# Fitting a minibinder to a mycobacterial nitrate reductase

This site asks a binder to cover hydrophobic side chains on a β-sheet while accommodating the backbone groups and charges around them. Burying the former is favorable, but taking water from the latter costs energy unless new partners replace it. The target is nitrate reductase from Mycobacteriaceae, possibly a single domain of it. All structures and outcomes here are computed predictions rather than measurements.

Target sequence: MRGFVNPGGAASASTAPRPDPGHVRTLKAVVAEVLRLDAEATVVVQQLACVEPGCPPVETVIGVLGTPRRTWKFARPTADISSAELQAHLTDYPEGHDHDHAD

Starting binder, 87 residues: GSLERVRVSRAQLRRVMRRFMEVYRRIKAGGGDDEGDAILFAAMMALDDVYEENGISPTLQRRFLRELAKMSPDEAARALREYLEVQ

This is the structural model for those sequences.
Amino acid sequence: MRGFVNPGGAASASTAPRPDPGHVRTLKAVVAEVLRLDAEATVVVQQLACVEPGCPPVETVIGVLGTPRRTWKFARPTADISSAELQAHLTDYPEGHDHDHAD
Amino acid sequence: GSLERVRVSRAQLRRVMRRFMEVYRRIKAGGGDDEGDAILFAAMMALDDVYEENGISPTLQRRFLRELAKMSPDEAARALREYLEVQ
């Protein structure tokens, strides 16, 4: 009984890897380094469920609080975003983008 | 008062509160475990359009946003509603 799991909770978002805190810290550090942010800058990395038709089970939004606020949206789990890939995206789109580009 | 309240329309208030709850729920459903980060992000996303519409700098609101991140979700929602003053 203790190990019982009901697979009826097959919502796609529930099967995505949960963000690892260490990886999140690494991605935040990449943002701060590439964009040369000061120590007081606010960087957020959040994995969100997408419940709308046609969208992926989860998305990841990376944001830098400021004027203007900058965001980068990735149509996949946070775990699937490598440091090198994020660095390349930040270099190509230092002011943000609305969603992954087909570059 | 003594608080950094933001004047909004009734429609803006309703939109902020709806979006805050929606974004927070999506983070929890997507596996976000850090309560403070979830609240901070949900508040930033909920307030973004209103800050732009009303000419408010989000950087000047950083202290309020940090205080929200220390609260429970119910407390944060209440504080967010009190922060928004209907004109």

Each trial alters the working design, meaning the best binder so far. Changes are always to the binder, and they carry forward only where stated.

## Trial 1

Glycine 30 changes to glutamine, aspartate 33 to tryptophan and arginine 62 to leucine. Originally, Gly30's backbone hydrogen-bonds to target Gln47, Asp33 pairs with target Arg18, and Arg62 rests against target Leu65. The combination is expected to reduce affinity greatly. No reliable bound arrangement emerges, so contacts cannot identify the cause.

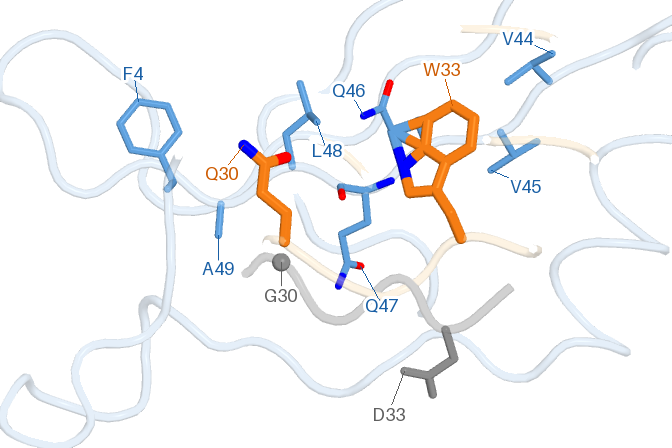
Glycine 30 to glutamine and aspartate 33 to tryptophan near target Gln46, Gln47 and Leu48, with old side chains gray, new ones orange and target residues blue. Here and below, any dashes link polar atoms that lie close in one sampled model; only those that persist from model to model count as bonds in the text.

## Trial 2

Aspartate 37, salt-bridged to target Lys28, changes to leucine, and arginine 62, against target Leu65, to asparagine. Predicted affinity is about unchanged. The binder shifts, Leu37 only grazes the target, and Asn62 adds a hydrogen bond to the backbone of target Gly66. Gains and losses may cancel.

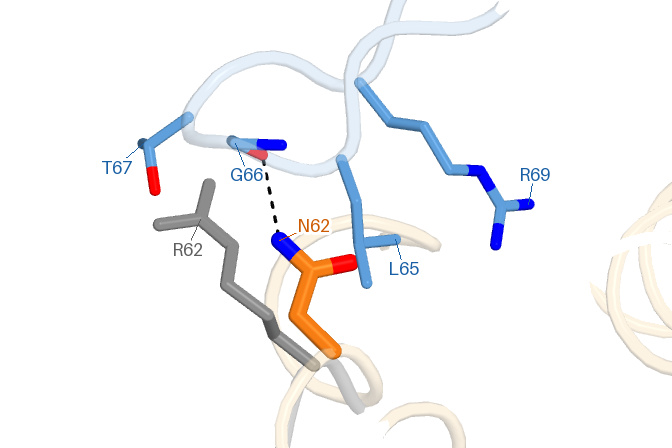
Arginine 62 to asparagine near target Leu65 and Gly66, with the old binder overlaid on the new pose.

## Trial 3

Arginine 26 changes to glutamate, glycine 30 to alanine and phenylalanine 41 to methionine. On helix 1, Arg26 engages target Leu48, Ala49 and Glu59, and Gly30 bonds to target Gln47. On helix 2, Phe41 covers target Val44, Gln46, Leu48 and Val61.

The result is inferior by the score. In a shifted pose, positions 26 and 30 lose steady contact and Met41 reaches only target Val44. Repulsion from target Glu59 and thinner packing could both contribute.

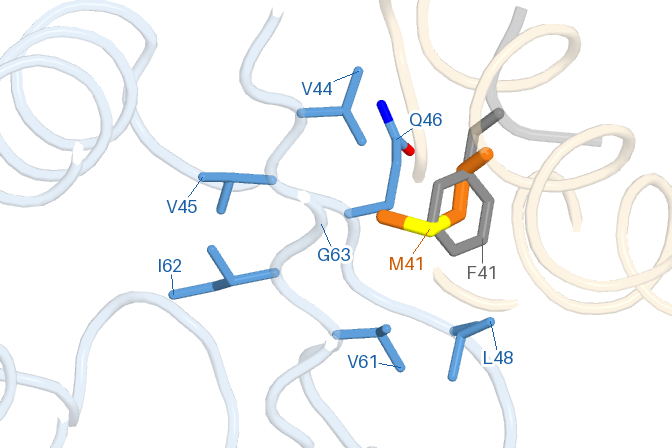
Phenylalanine 41 to methionine near target Val44, Gln46, Leu48 and Val61.

## Trial 4

Aspartate 33, the loop partner of target Arg18, changes to leucine, and phenylalanine 41, over the sheet, to tyrosine. By the score, little changes. Leu33 meets target Pro19, Pro21 and Val24, while Tyr41 keeps the ring's contacts except target Leu48. New nonpolar contact may offset the lost salt bridge.

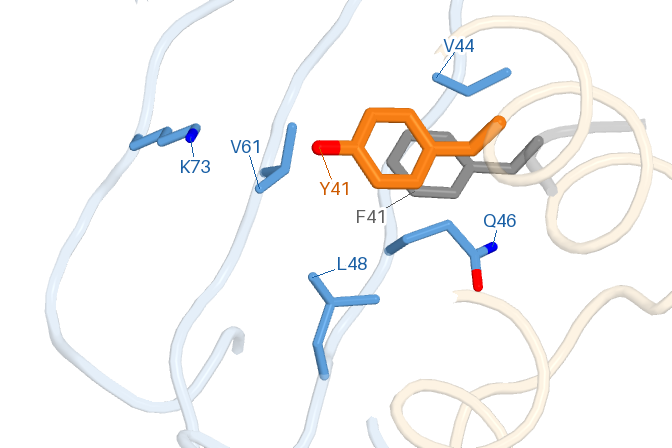
Phenylalanine 41 to tyrosine near target Val44, Gln46, Leu48 and Val61.

## Trial 5

Alanine 29 on helix 1, which brushes target Ala13 and Ala49, changes to proline. Expected affinity holds steady. Pro29 just reaches target Ala49, and its place near the helix end may explain why proline is tolerated.

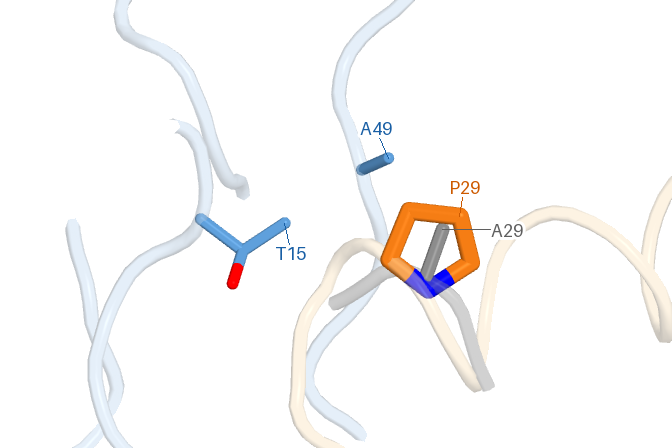
Alanine 29 to proline near target Thr15 and Ala49.

## Trial 6

Arginine 26 changes to valine and aspartate 48 to glutamate. The old residues form salt bridges with target Glu59 and Arg69, respectively. This design is far inferior by the score, and it cannot be placed reliably on the target. Since glutamate preserves the charge at 48, losing Arg26 seems the likelier cause.

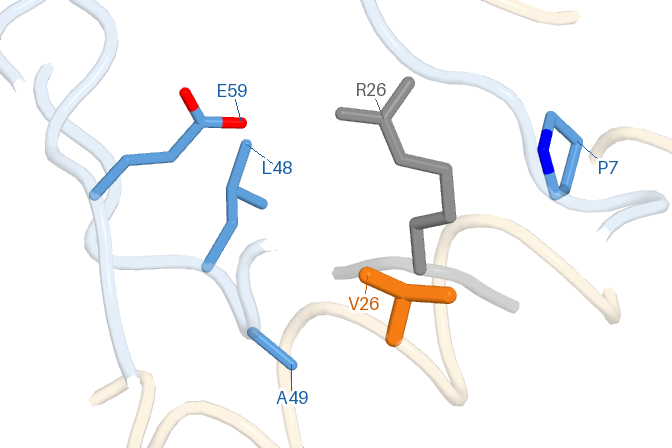
Arginine 26 to valine near target Leu48, Ala49 and Glu59.

## Trial 7

On helix 3, binder leucine 65, which touches the target's own Leu65, changes to methionine. Predicted affinity stays level. Methionine keeps the contact, suggesting that either hydrophobic side chain serves.

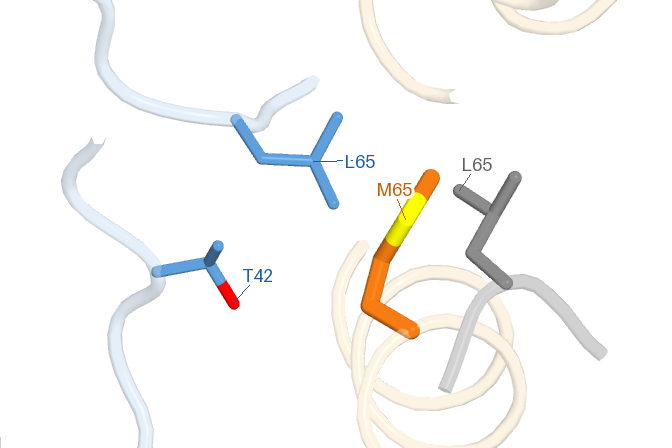
Binder leucine 65 to methionine near target Thr42 and Leu65.

## Trial 8

Glutamate 22 changes to leucine, glycine 30 to serine and phenylalanine 41 to tyrosine. Glu22 has no stable partner, Gly30 bonds to target Gln47, and Phe41 covers the sheet. Together the changes are expected to reduce affinity.

Leu22 remains free, Ser30 adds contacts with target Gln47 and Leu48, and Tyr41 preserves the ring's packing. These contacts do not explain the loss.

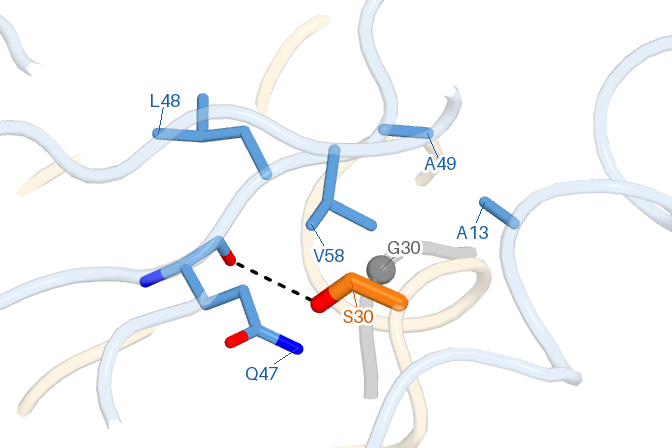
Glycine 30 to serine near target Gln47, Leu48 and Ala49.

## Trial 9

Valine 23, just touching target Leu48, changes to alanine, and aspartate 37, paired with target Lys28, to phenylalanine. The score rates this inferior. The binder moves, Ala23 has no lasting contact, and Phe37 lies on target Val44. That packing may not repay the lost salt bridge and altered fit.

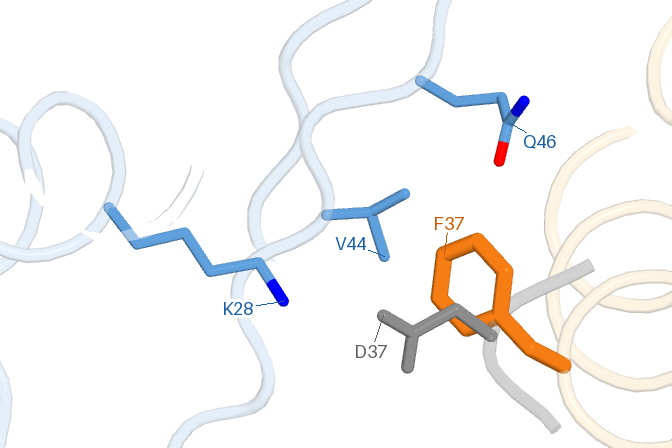
Aspartate 37 to phenylalanine near target Lys28, Val44 and Gln46.

## Trial 10

Arginine 26, bonded to target Ala49 and Glu59, changes to lysine, and phenylalanine 41, on the sheet, to asparagine. Reduced affinity is expected.

In a shifted pose, Lys26 keeps the backbone-to-backbone bond with target Ala49 but loses the side-chain bond and salt bridge. Asn41 misses target Leu48 and Val61. Arginine's branched hydrogen-bonding tip and the broad aromatic ring may both matter.

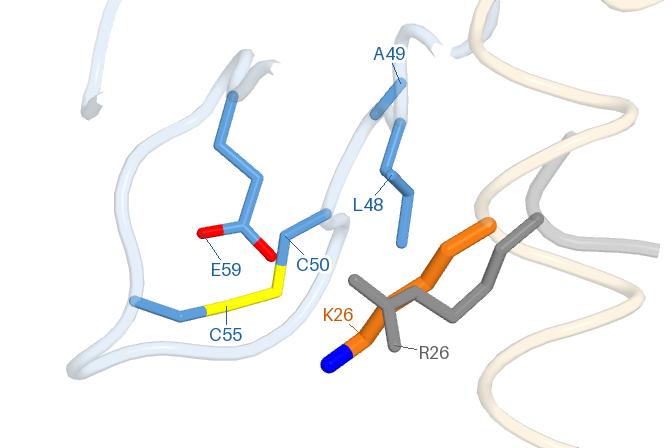
Arginine 26 to lysine near target Leu48, Ala49, Cys50 and Glu59.

## Trial 11

Proline 58 on helix 3 changes to glutamate. The proline only skims target Leu65, Gly66 and Thr67. This single change is expected to enhance affinity greatly, and it enters the working design.

Glu58 settles against target Leu65 and Gly66, while binder Arg62 gains contact with target Glu40. Glu58 makes no salt bridge to the target, so the benefit may come from a longer, more flexible residue seating helix 3 against this loop.

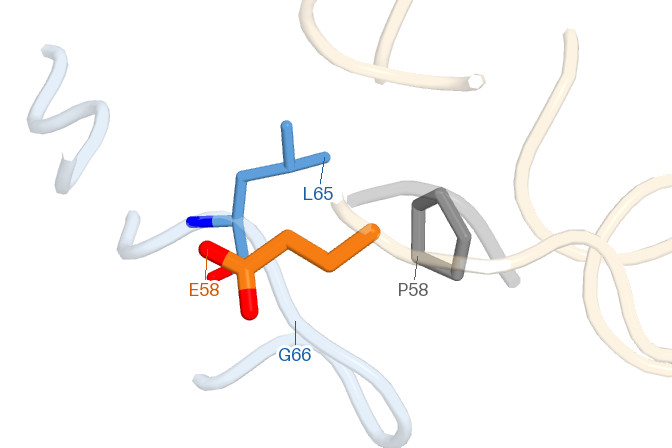
Proline 58 to glutamate near target Leu65 and Gly66, with the old binder overlaid on the new pose.

## Trial 12

On helix 1, glutamate 22, without a stable partner, changes to arginine, and isoleucine 27, against target Gln46 and Leu48, to alanine. The pair is superior by the score, and both carry forward.

Arg22 forms a salt bridge with target Asp103, Ala27 makes only glancing contact, and binder Asp49 gains a hydrogen bond to target His101. New polar pairing may outweigh the lost packing, though neither change is tested alone.

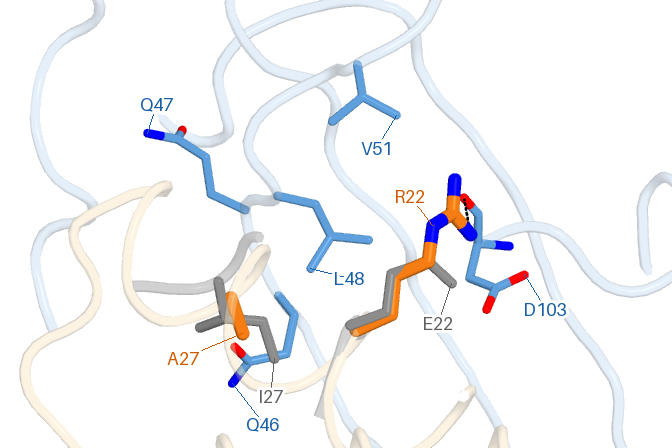
Isoleucine 27 to alanine and glutamate 22 to arginine near target Gln46, Leu48 and Asp103.

## Trial 13

Arginine 63 on helix 3, with no persistent target contact, changes to glutamate. Predicted affinity is essentially the same. Glu63 also lacks a partner, probably explaining why reversing the charge matters little.

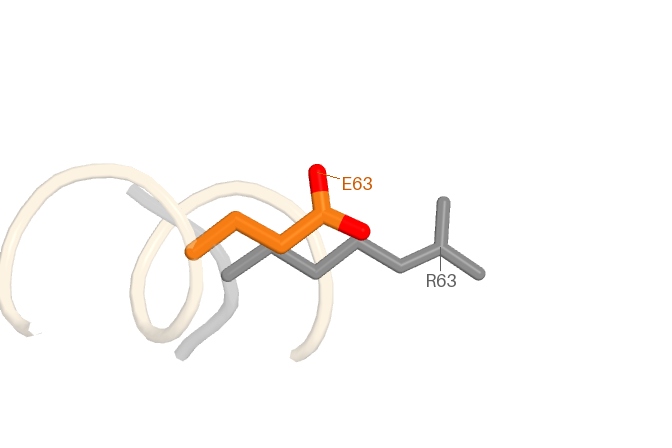
Arginine 63 to glutamate, with no target residue close enough to draw.

## Trial 14

Aspartate 37 changes to serine and arginine 62 to histidine. Asp37 pairs with target Lys28, while Arg62 now pairs with target Glu40 besides touching target Leu65. The changes are expected to reduce affinity. Ser37 scarcely reaches target Gln46, and His62 retains only target Leu65. Losing the two salt bridges is a plausible cause.

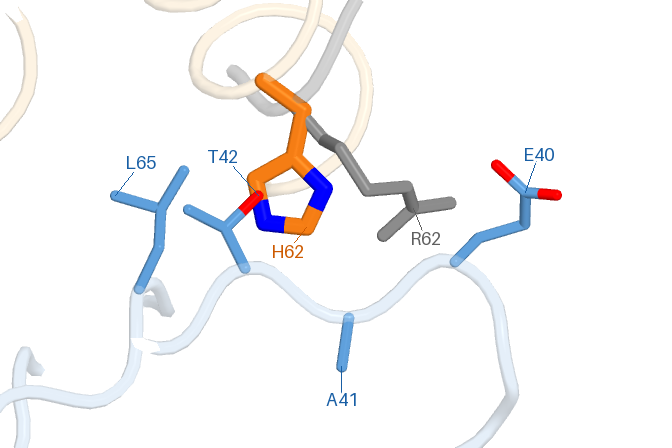
Arginine 62 to histidine near target Glu40 and Leu65.

## Trial 15

Glycine 1 changes to serine, valine 23 to leucine and aspartate 48 to glycine. Gly1 has no partner, Val23 touches target Asp103, and Asp48 contacts target His101 and pairs with target Arg69. Superior by the score, this becomes the working design.

The new residues touch little. However, binder Met44 gains target Val64, binder Met45's backbone bonds to target Arg69, and binder Arg22 pairs with target Glu52. Removing a side chain at 48 might let helix 2 settle closer, but the credit cannot be divided among the changes.

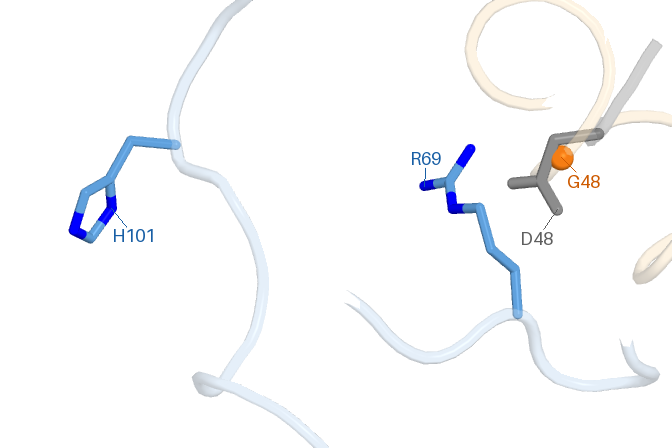
Aspartate 48 to glycine near target Arg69 and His101.

## Trial 16

Methionine 45, lying against target Arg69, changes to glutamine, and arginine 62, paired with target Glu40, to methionine. Affinity is predicted to fall. Gln45 trades packing for another hydrogen bond to target Arg69, while Met62 touches target Thr42 and Leu65 but cannot form a salt bridge. Either exchange could be responsible.

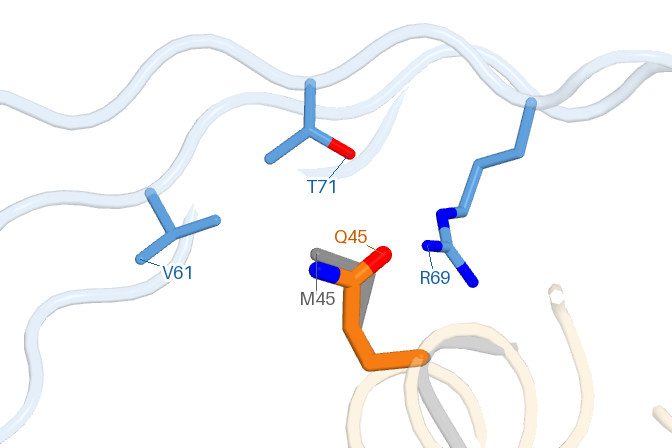
Methionine 45 to glutamine near target Val61, Arg69 and Thr71.

## Trial 17

Methionine 44 on helix 2 changes to glutamine. The methionine spans target Val44, Gly63, Val64, Leu65 and Arg69. By the score, the variant is inferior. Gln44 keeps only target Leu65, and binder Met45 lets go of target Arg69. Although similar in length, a polar amide probably suits this largely nonpolar patch poorly.

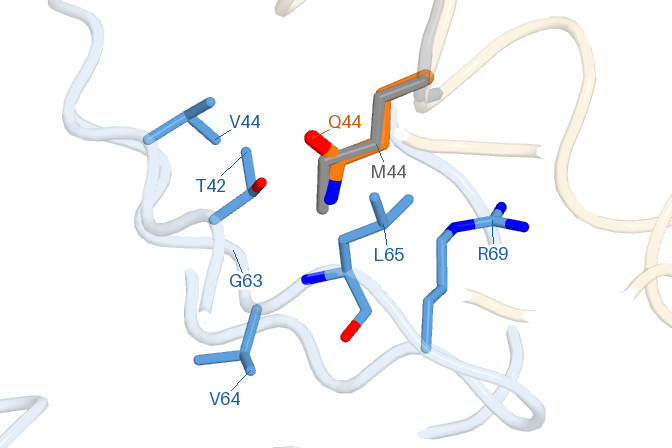
Methionine 44 to glutamine near target Val44, Gly63, Val64, Leu65 and Arg69.

## Trial 18

Alanine 27 changes to isoleucine, glycine 32 to valine and glutamate 58 to proline. Ala27 touches target Gln46, Gly32 brushes target Arg18 and Pro19, and Glu58 rests on target Leu65 and Gly66. This set is expected to reduce affinity.

Ile27 regains target Leu48 and Val32's backbone bonds to target Arg18, but Pro58 again only skims its loop. Given trial 11, proline is the leading suspect.

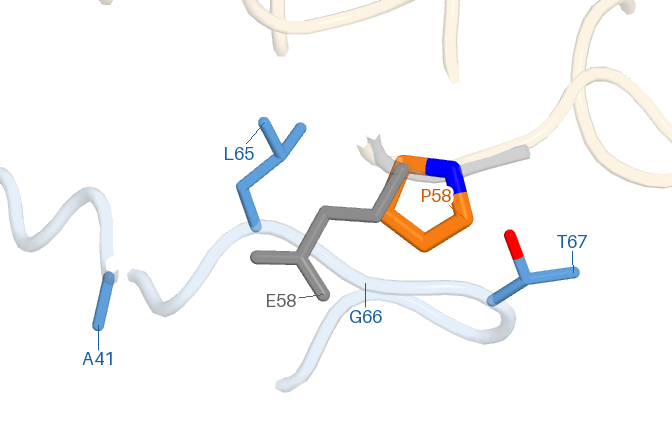
Glutamate 58 to proline near target Leu65, Gly66 and Thr67.

## Trial 19

Methionine 44, stretched between target Val44 and Arg69, changes to serine. The outcome is inferior by the score. Ser44 touches only target Leu65, and binder Met45, Ile56 and Glu58 each lose a contact. As with glutamine, a polar residue seems unable to replace methionine's hydrophobic packing.

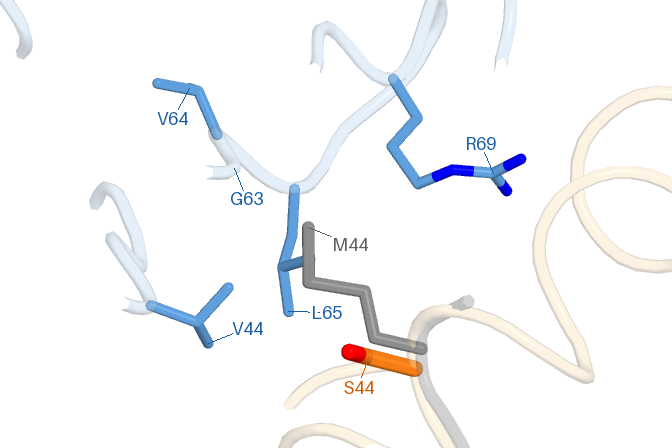
Methionine 44 to serine near target Val44, Gly63, Val64, Leu65 and Arg69.

## The final design

The best design comes from trial 15 and is far superior to the start by the score. It carries Glu58 from trial 11, Arg22 and Ala27 from trial 12, and Ser1, Leu23 and Gly48.

Final sequence: SSLERVRVSRAQLRRVMRRFMRLYRRAKAGGGDDEGDAILFAAMMALGDVYEENGISETLQRRFLRELAKMSPDEAARALREYLEVQ

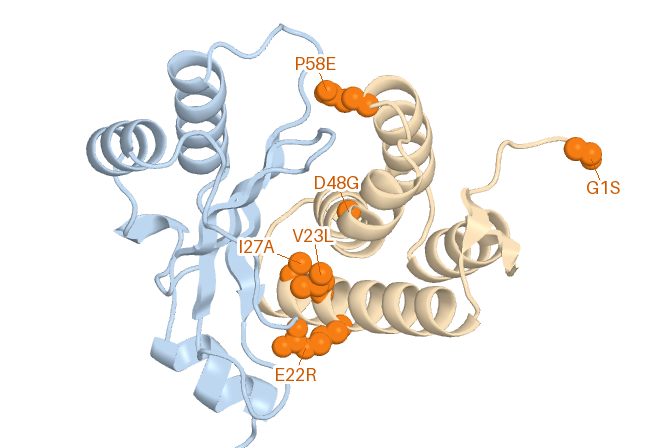
The final complex, with the target pale blue, the binder pale orange and side chains differing from the start as orange spheres.

## What this target wants

The predictions favor a hydrophobic center on binder helix 2: an aromatic ring at 41 over target Val44, Leu48 and Val61, and methionine at 44 reaching toward target Leu65. On either side, they favor binder Arg26 against target Ala49 and Glu59, and binder Glu58 and Arg62 against the target's loops. Evidence is clearest at 44 and 58, which were changed alone. Arg22, Ala27 and Gly48 in the binder are favored only as parts of combinations.

The predictions argue against proline at 58 and polar replacements at 44. More tentatively, they disfavor replacing Arg26, removing the ring at 41 or enlarging Gly30. They do not require every salt bridge, since those at binder positions 37 and 48 are absent from the best design.